The target is a toxin-antitoxin system TumE family protein from Halorussus.

Target sequence: MADEDTLVQYTDEHADGTIERVFIRHTDDEADYPSGWRYSLHYGTKEGETIVRYDNAHEATKGHERHAGEQVTTIDFPGMMELYDRFLTEIDRHRR

Starting minibinder: QKKKKKKKKKKKEEEDEDELFIMYIMAFREVRQLKRNGKFTKEVYKKILENFKKRVKKLGSKEADKYLKKFIKFLEEQLNQ

In silico complex, binder last:
Amino acid sequence: MADEDTLVQYTDEHADGTIERVFIRHTDDEADYPSGWRYSLHYGTKEGETIVRYDNAHEATKGHERHAGEQVTTIDFPGMMELYDRFLTEIDRHRR
Amino acid sequence: QKKKKKKKKKKKEEEDEDELFIMYIMAFREVRQLKRNGKFTKEVYKKILENFKKRVKKLGSKEADKYLKKFIKFLEEQLNQ
Repeated sequence: MADEDTLVQYTDEHADGTIERVFIRHTDDEADYPSGWRYSLHYGTKEGETIVRYDNAHEATKGHERHAGEQVTTIDFPGMMELYDRFLTEIDRHRR
Repeated sequence: QKKKKKKKKKKKEEEDEDELFIMYIMAFREVRQLKRNGKFTKEVYKKILENFKKRVKKLGSKEADKYLKKFIKFLEEQLNQ
């Protein structure tokens, strides 16, 4: 369905052991991903607990989601670059 | 178009925008990595910014000014820590 067109994929470990994992690609699967993007912007513990994550894995049914602890909210998609900026800002504020 | 093949993108313009996007993310990642390793100095800042400006200017995208302003703000924040 979607073509493989990965733009960015990396995992970085921070000094305190937290993990930043970023995945962003284009997709032609307009039915499942109306935005034309497939992404996951994850920041969490090395034990696998999510501190904050933005993803659109279920965009067609649940939209663009922000996960913070146990909270899940739907956001308005501001654009891929703006969302990446927001994600980095949240990581910086969490780390102080 | 026939009918559309939405699968084929306008390669040139989209490749330029994709390149700008990749450059932006990789530059942020590089700076943050240098900070974590204690190697982000004022000299390094100047070299990184100069290189980013040259590459963004070559692409000529109307989004280029927006990305450059964001990157400069980020770099200055890293120097002030």

All structures and binding effects here are computed rather than measured, so they may be mistaken.

## Round 1: Two aromatics

Q: What do K9H, F21Y and Y24L do? Binder Lys9 has no steady partner, Phe21 nestles among target Leu7, Val8, Ile24, Met80 and Met81, and binder Tyr24 touches target Met81 and hydrogen-bonds to Asp85.

A: The modelled interface deteriorates sharply. Tyr21 touches only target Trp37 and Met81, and Leu24 loses the hydrogen bond. A hydroxyl may suit the greasy pocket poorly, though that change is not isolated.

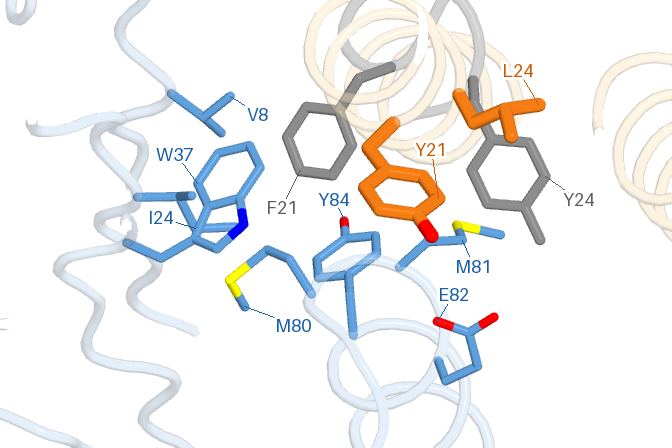
F21Y and Y24L near target Trp37 and Met81, with old side chains gray, new ones orange and target residues blue. Each close-up shows one of several predicted models, with close polar atoms joined by dashes; the text counts only contacts that most of the models share.

## Round 2: A larger ring

Q: How about K6R, I22A and F28W? Binder Lys6 makes no lasting contact, while Ile22 and Phe28 rest against target Leu7 and Leu88, respectively.

A: The combination is computed to be unfavorable. Trp28 adds target Tyr84, but Ala22 loses its contact and the binder shifts. Either the bulkier ring or the lost packing could be responsible.

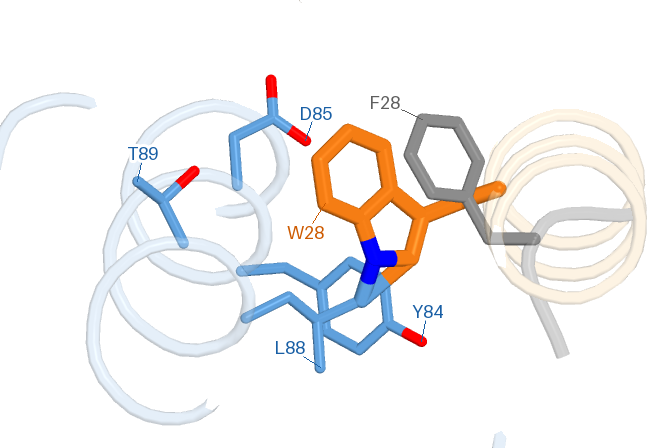
F28W beside target Tyr84 and Leu88.

## Round 3: Changes on two helices

Q: What follows from K7L, I25M and Y67E? Binder Lys7 is unengaged, Ile25 meets target Val8 and Tyr84, and binder Tyr67 meets target Met81.

A: They are predicted to destabilize the complex severely. No reliable binding arrangement emerges, so contacts cannot explain why. A charge beside hydrophobic Met81 is one suspect.

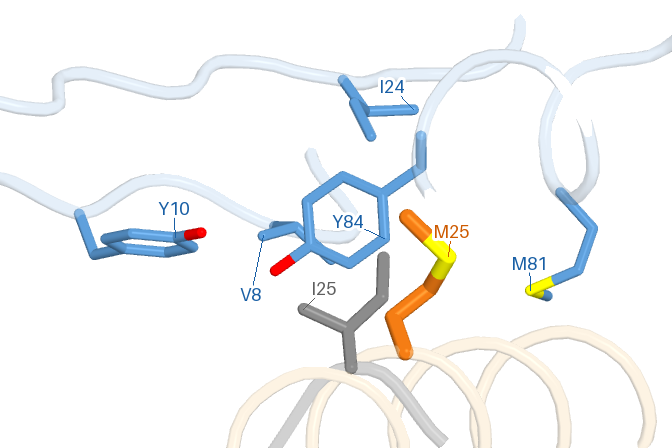
I25M near target Val8 and Tyr84.

## Round 4: Leucine and valine

Q: What happens with K4S, D18L and I25V? Binder Lys4 has no regular partner, Asp18 touches target Leu7 and hydrogen-bonds to His26, and binder Ile25 contacts target Val8 and Tyr84.

A: The modelled interface improves, making this the baseline. Val25 keeps both partners, while Leu18 lies against target His26 and Trp37. Binder Phe21 also trades target Leu7 for Trp37. Better nonpolar packing around Trp37 may help, but the changes share the credit.

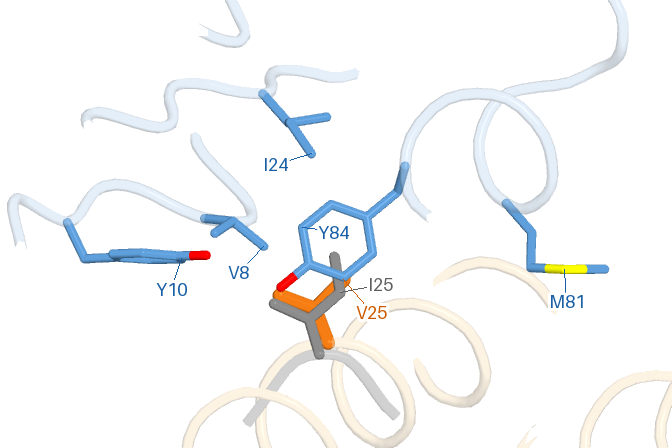
I25V near target Val8 and Tyr84.

## Round 5: Threonine at 24

Q: Binder Tyr24 touches target Met81 and hydrogen-bonds to Asp85. What does Y24T do alone?

A: It is predicted to stabilize the complex and is carried forward. Thr24 keeps only Met81, which binder Val25 and Phe28 now reach too, and binder Arg32 gains a salt bridge to target Asp92. Removing the ring probably lets the helix settle closer, outweighing the lost hydrogen bond.

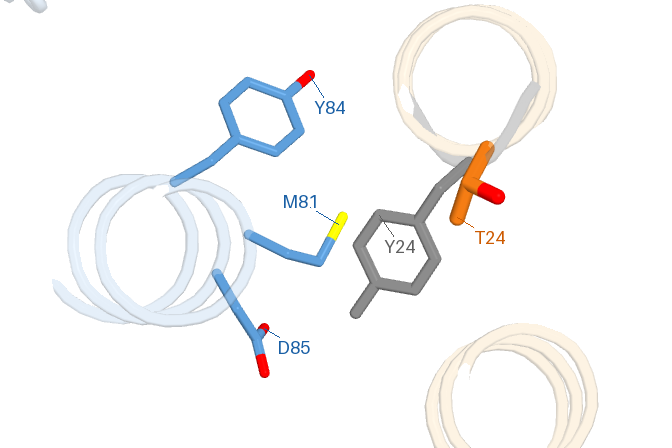
Y24T beside target Met81 and Asp85.

## Round 6: Size and charge

Q: What about T24Q, V25I and K70E? All three old residues touch target Met81. Val25 also meets target Val8 and Tyr84, and Lys70 forms a salt bridge with target Asp85.

A: This set is computed to be strongly unfavorable. Gln24 and Ile25 retain their partners, but Glu70 disengages and binder Tyr67 loses Met81. Repulsion from target Glu82 and Asp85 plausibly contributes.

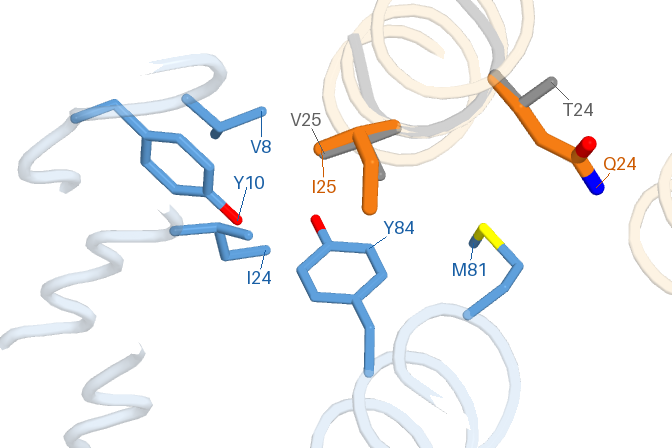
V25I and T24Q near target Val8, Met81 and Tyr84.

## Round 7: Methionine at 29

Q: Binder Arg29 lies against target Tyr10 and pairs with Asp12. How does R29M fare?

A: The modelled interface holds about level, and the baseline stays. Met29 keeps the Tyr10 contact without the salt bridge, which seems dispensable or is offset by binder Glu14 reaching target His26.

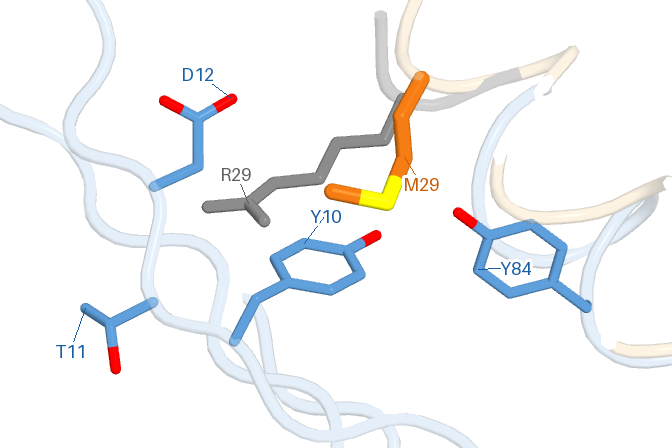
R29M beside target Tyr10 and Asp12.

## Round 8: Leucine at 70

Q: What does K70L do, given that binder Lys70 touches target Met81 and pairs with Asp85?

A: It is predicted to destabilize the complex. Leu70 contacts target Met81 and Glu82 but cannot form the salt bridge, and binder Gln33 and Arg36 let go of target Asp12. The new packing apparently fails to repay these polar losses.

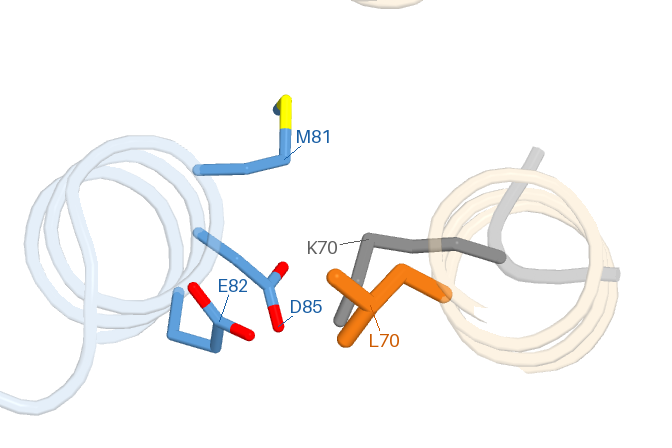
K70L near target Met81, Glu82 and Asp85.

## Round 9: Along the first helix

Q: How do F28V, R29Y and R36E fare? Phe28 covers target Met81, Tyr84 and Leu88. Binder Arg29 and Arg36 both pair with target Asp12, and touch its Tyr10 and His14, respectively.

A: The modelled interface deteriorates. Val28 reaches only Tyr84, Tyr29 keeps Tyr10, and Glu36 pairs with target Arg95 instead. Thinner packing and the loss of both Asp12 bridges are likely costs.

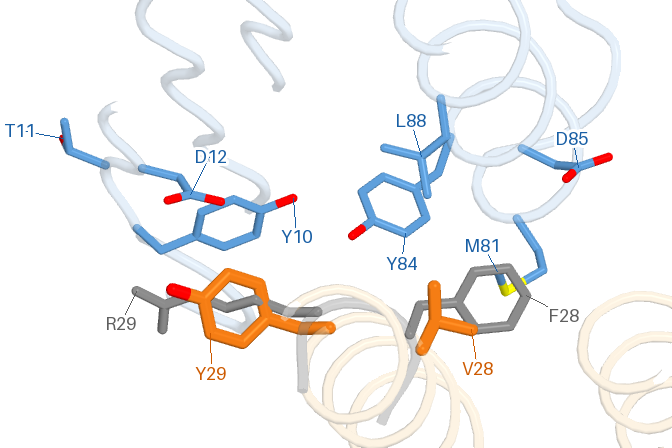
F28V and R29Y near target Tyr10, Tyr84 and Leu88.

## Round 10: Proline and phenylalanines

Q: What comes of V25P, R32F and Q33F? Val25 touches target Val8, Met81 and Tyr84; Arg32 pairs with target Glu20 and Asp92 and leans on Leu88; Gln33 hydrogen-bonds to target Asp12.

A: The result is computed to be highly unfavorable, and the binder cannot be placed with confidence. Proline may disrupt the helix, and phenylalanine cannot replace those polar bonds.

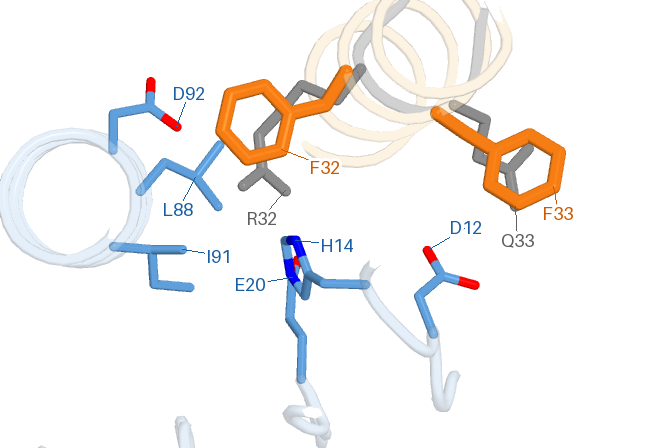
R32F and Q33F, overlaid on the baseline's pose, near target Asp12, Glu20 and Asp92.

## Round 11: A charge reversal

Q: Binder Lys9 has no consistent target contact. Does K9E matter?

A: It is computed to be roughly neutral and is not kept. Glu9 finds no partner either, probably because it lies outside the interface.

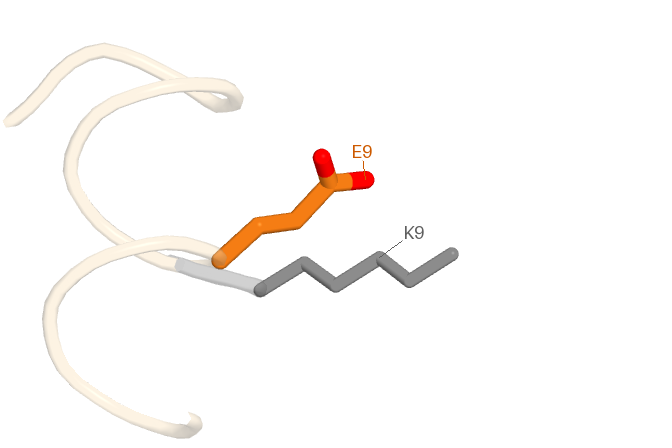
K9E, with no target residue close enough to draw.

## Round 12: Alanine at 16

Q: What about D16A, where binder Asp16 lacks a steady partner?

A: Predicted stability is essentially unchanged, so the baseline stands. Ala16 is also unengaged, suggesting this side chain contributes little.

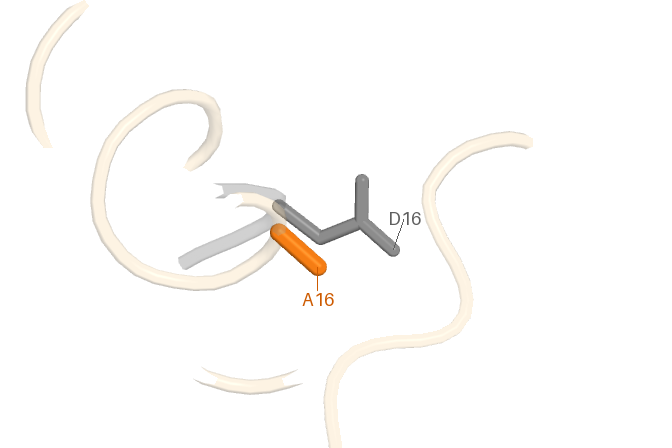
D16A, with no target residue nearby.

## Round 13: Three charged positions

Q: What if R29Q and E63K accompany K70L? Arg29 contacts target Tyr10 and Asp12, Lys70 contacts target Met81 and Asp85, and binder Glu63 has no lasting partner.

A: Together they are predicted to stabilize the complex, and they join the baseline. Gln29 hydrogen-bonds to target Tyr10 and Tyr84, Leu70 meets target Met81 and Glu82, and Lys63 stays free. Since K70L alone is unfavorable, the gain presumably depends on glutamine's hydrogen bonds, longer-range attraction between Lys63 and the acidic target, or both.

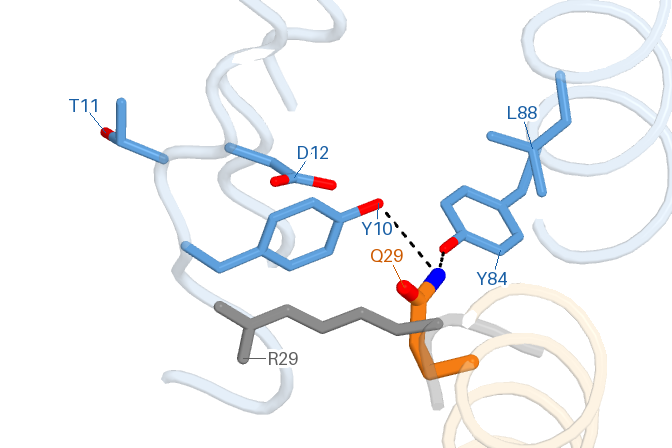
R29Q beside target Tyr10 and Tyr84.

## Round 14: Fewer polar groups

Q: How do E14L, Y67F and I72V perform? Glu14 hydrogen-bonds to target His26 but sits near its like-charged Asp28. Tyr67 touches target Met81, and binder Ile72 makes no steady contact.

A: The modelled interface is about as good as before, and the baseline stays. Leu14 and Phe67 still touch His26 and Met81, respectively, and Val72 remains free. Relief from repulsion may balance the lost polar bonds.

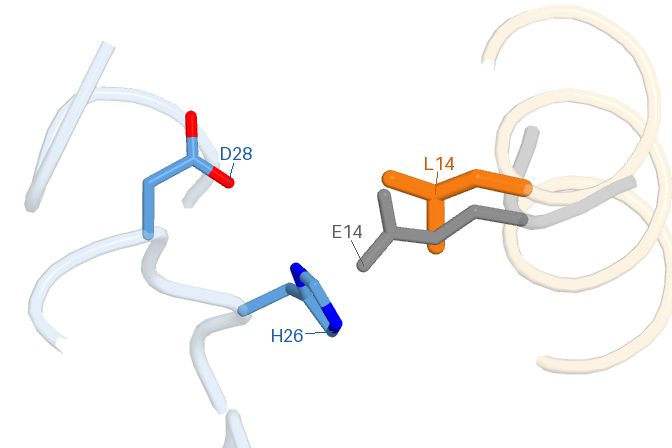
E14L near target His26 and Asp28.

## Round 15: One hydroxyl

Q: With binder Tyr67 resting on target Met81, what does Y67F do alone?

A: The change is computed to make little difference and is left out. Phe67 preserves the contact, so the hydroxyl appears unnecessary.

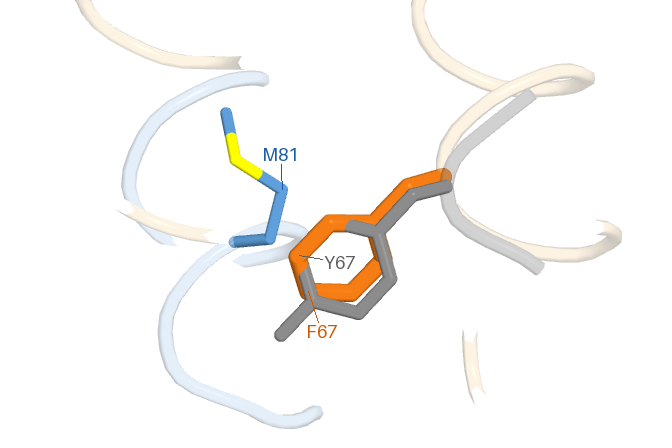
Y67F beside target Met81.

## Round 16: Smaller hydrophobics

Q: What do V25A, F28L and F74M do? Val25 meets target Val8, Met81 and Tyr84; Phe28 spans target Met81, Tyr84, Asp85 and Leu88; binder Phe74 only grazes Asp85.

A: They are predicted to destabilize the complex. Ala25 hardly reaches its neighbors and Leu28 retains only Leu88. Met74 gains packing against Met81 and Asp85, but probably too little to compensate.

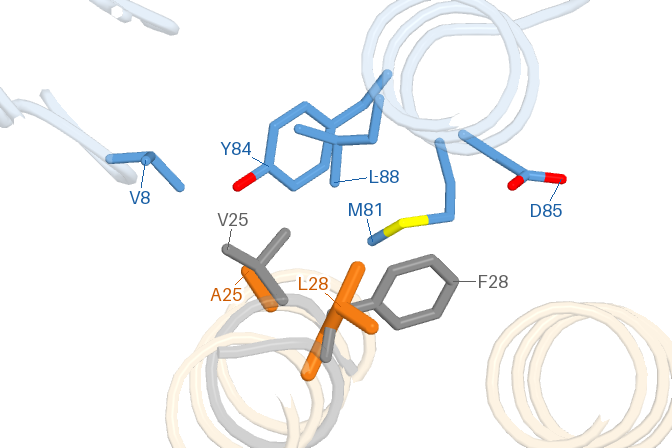
F28L and V25A near target Val8, Tyr84 and Leu88.

## What this target wants

The best design comes from round 13 and carries K4S, D18L, Y24T, I25V, R29Q, E63K and K70L. Its interface is confidently modelled and is predicted to be far better than the starting one.

Final sequence: QKKSKKKKKKKKEEEDELELFIMTVMAFQEVRQLKRNGKFTKEVYKKILENFKKRVKKLGSKKADKYLKLFIKFLEEQLNQ

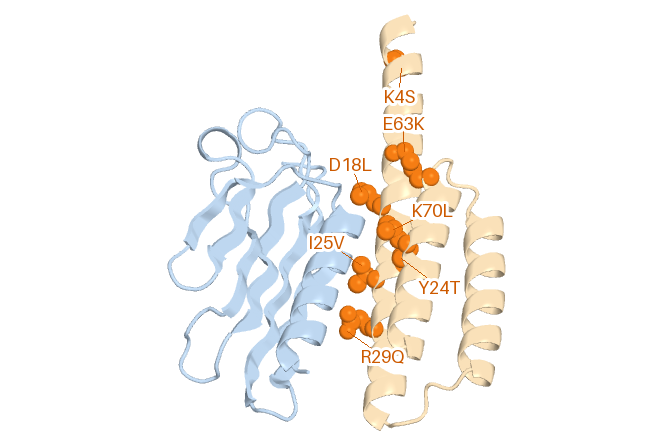
The final complex, with the target pale blue, the binder pale orange and changed side chains as orange spheres.

The predictions favor a hydrophobic stripe along the binder's first helix: Leu18 against target His26 and Trp37, Phe21 in the neighboring pocket, and Val25 and Phe28 over target Met81 and Tyr84. A compact threonine suits binder position 24, the only gain traced to a single change.

Around that stripe, the favored design places polar partners: Gln29 for target Tyr10 and Tyr84, Arg32 for target Glu20, and Arg36 for target Asp12. Its third helix offers target Met81 an aromatic ring at position 67, while binder Lys66 and Lys73 pair with target Glu82 and Asp85. Binder Leu70 is favored only alongside other changes.

On the less direct evidence of combined changes, the predictions argue against giving the binder tyrosine at 21, proline, alanine or methionine at 25, a smaller or larger replacement for Phe28, or glutamate at 67 or 70.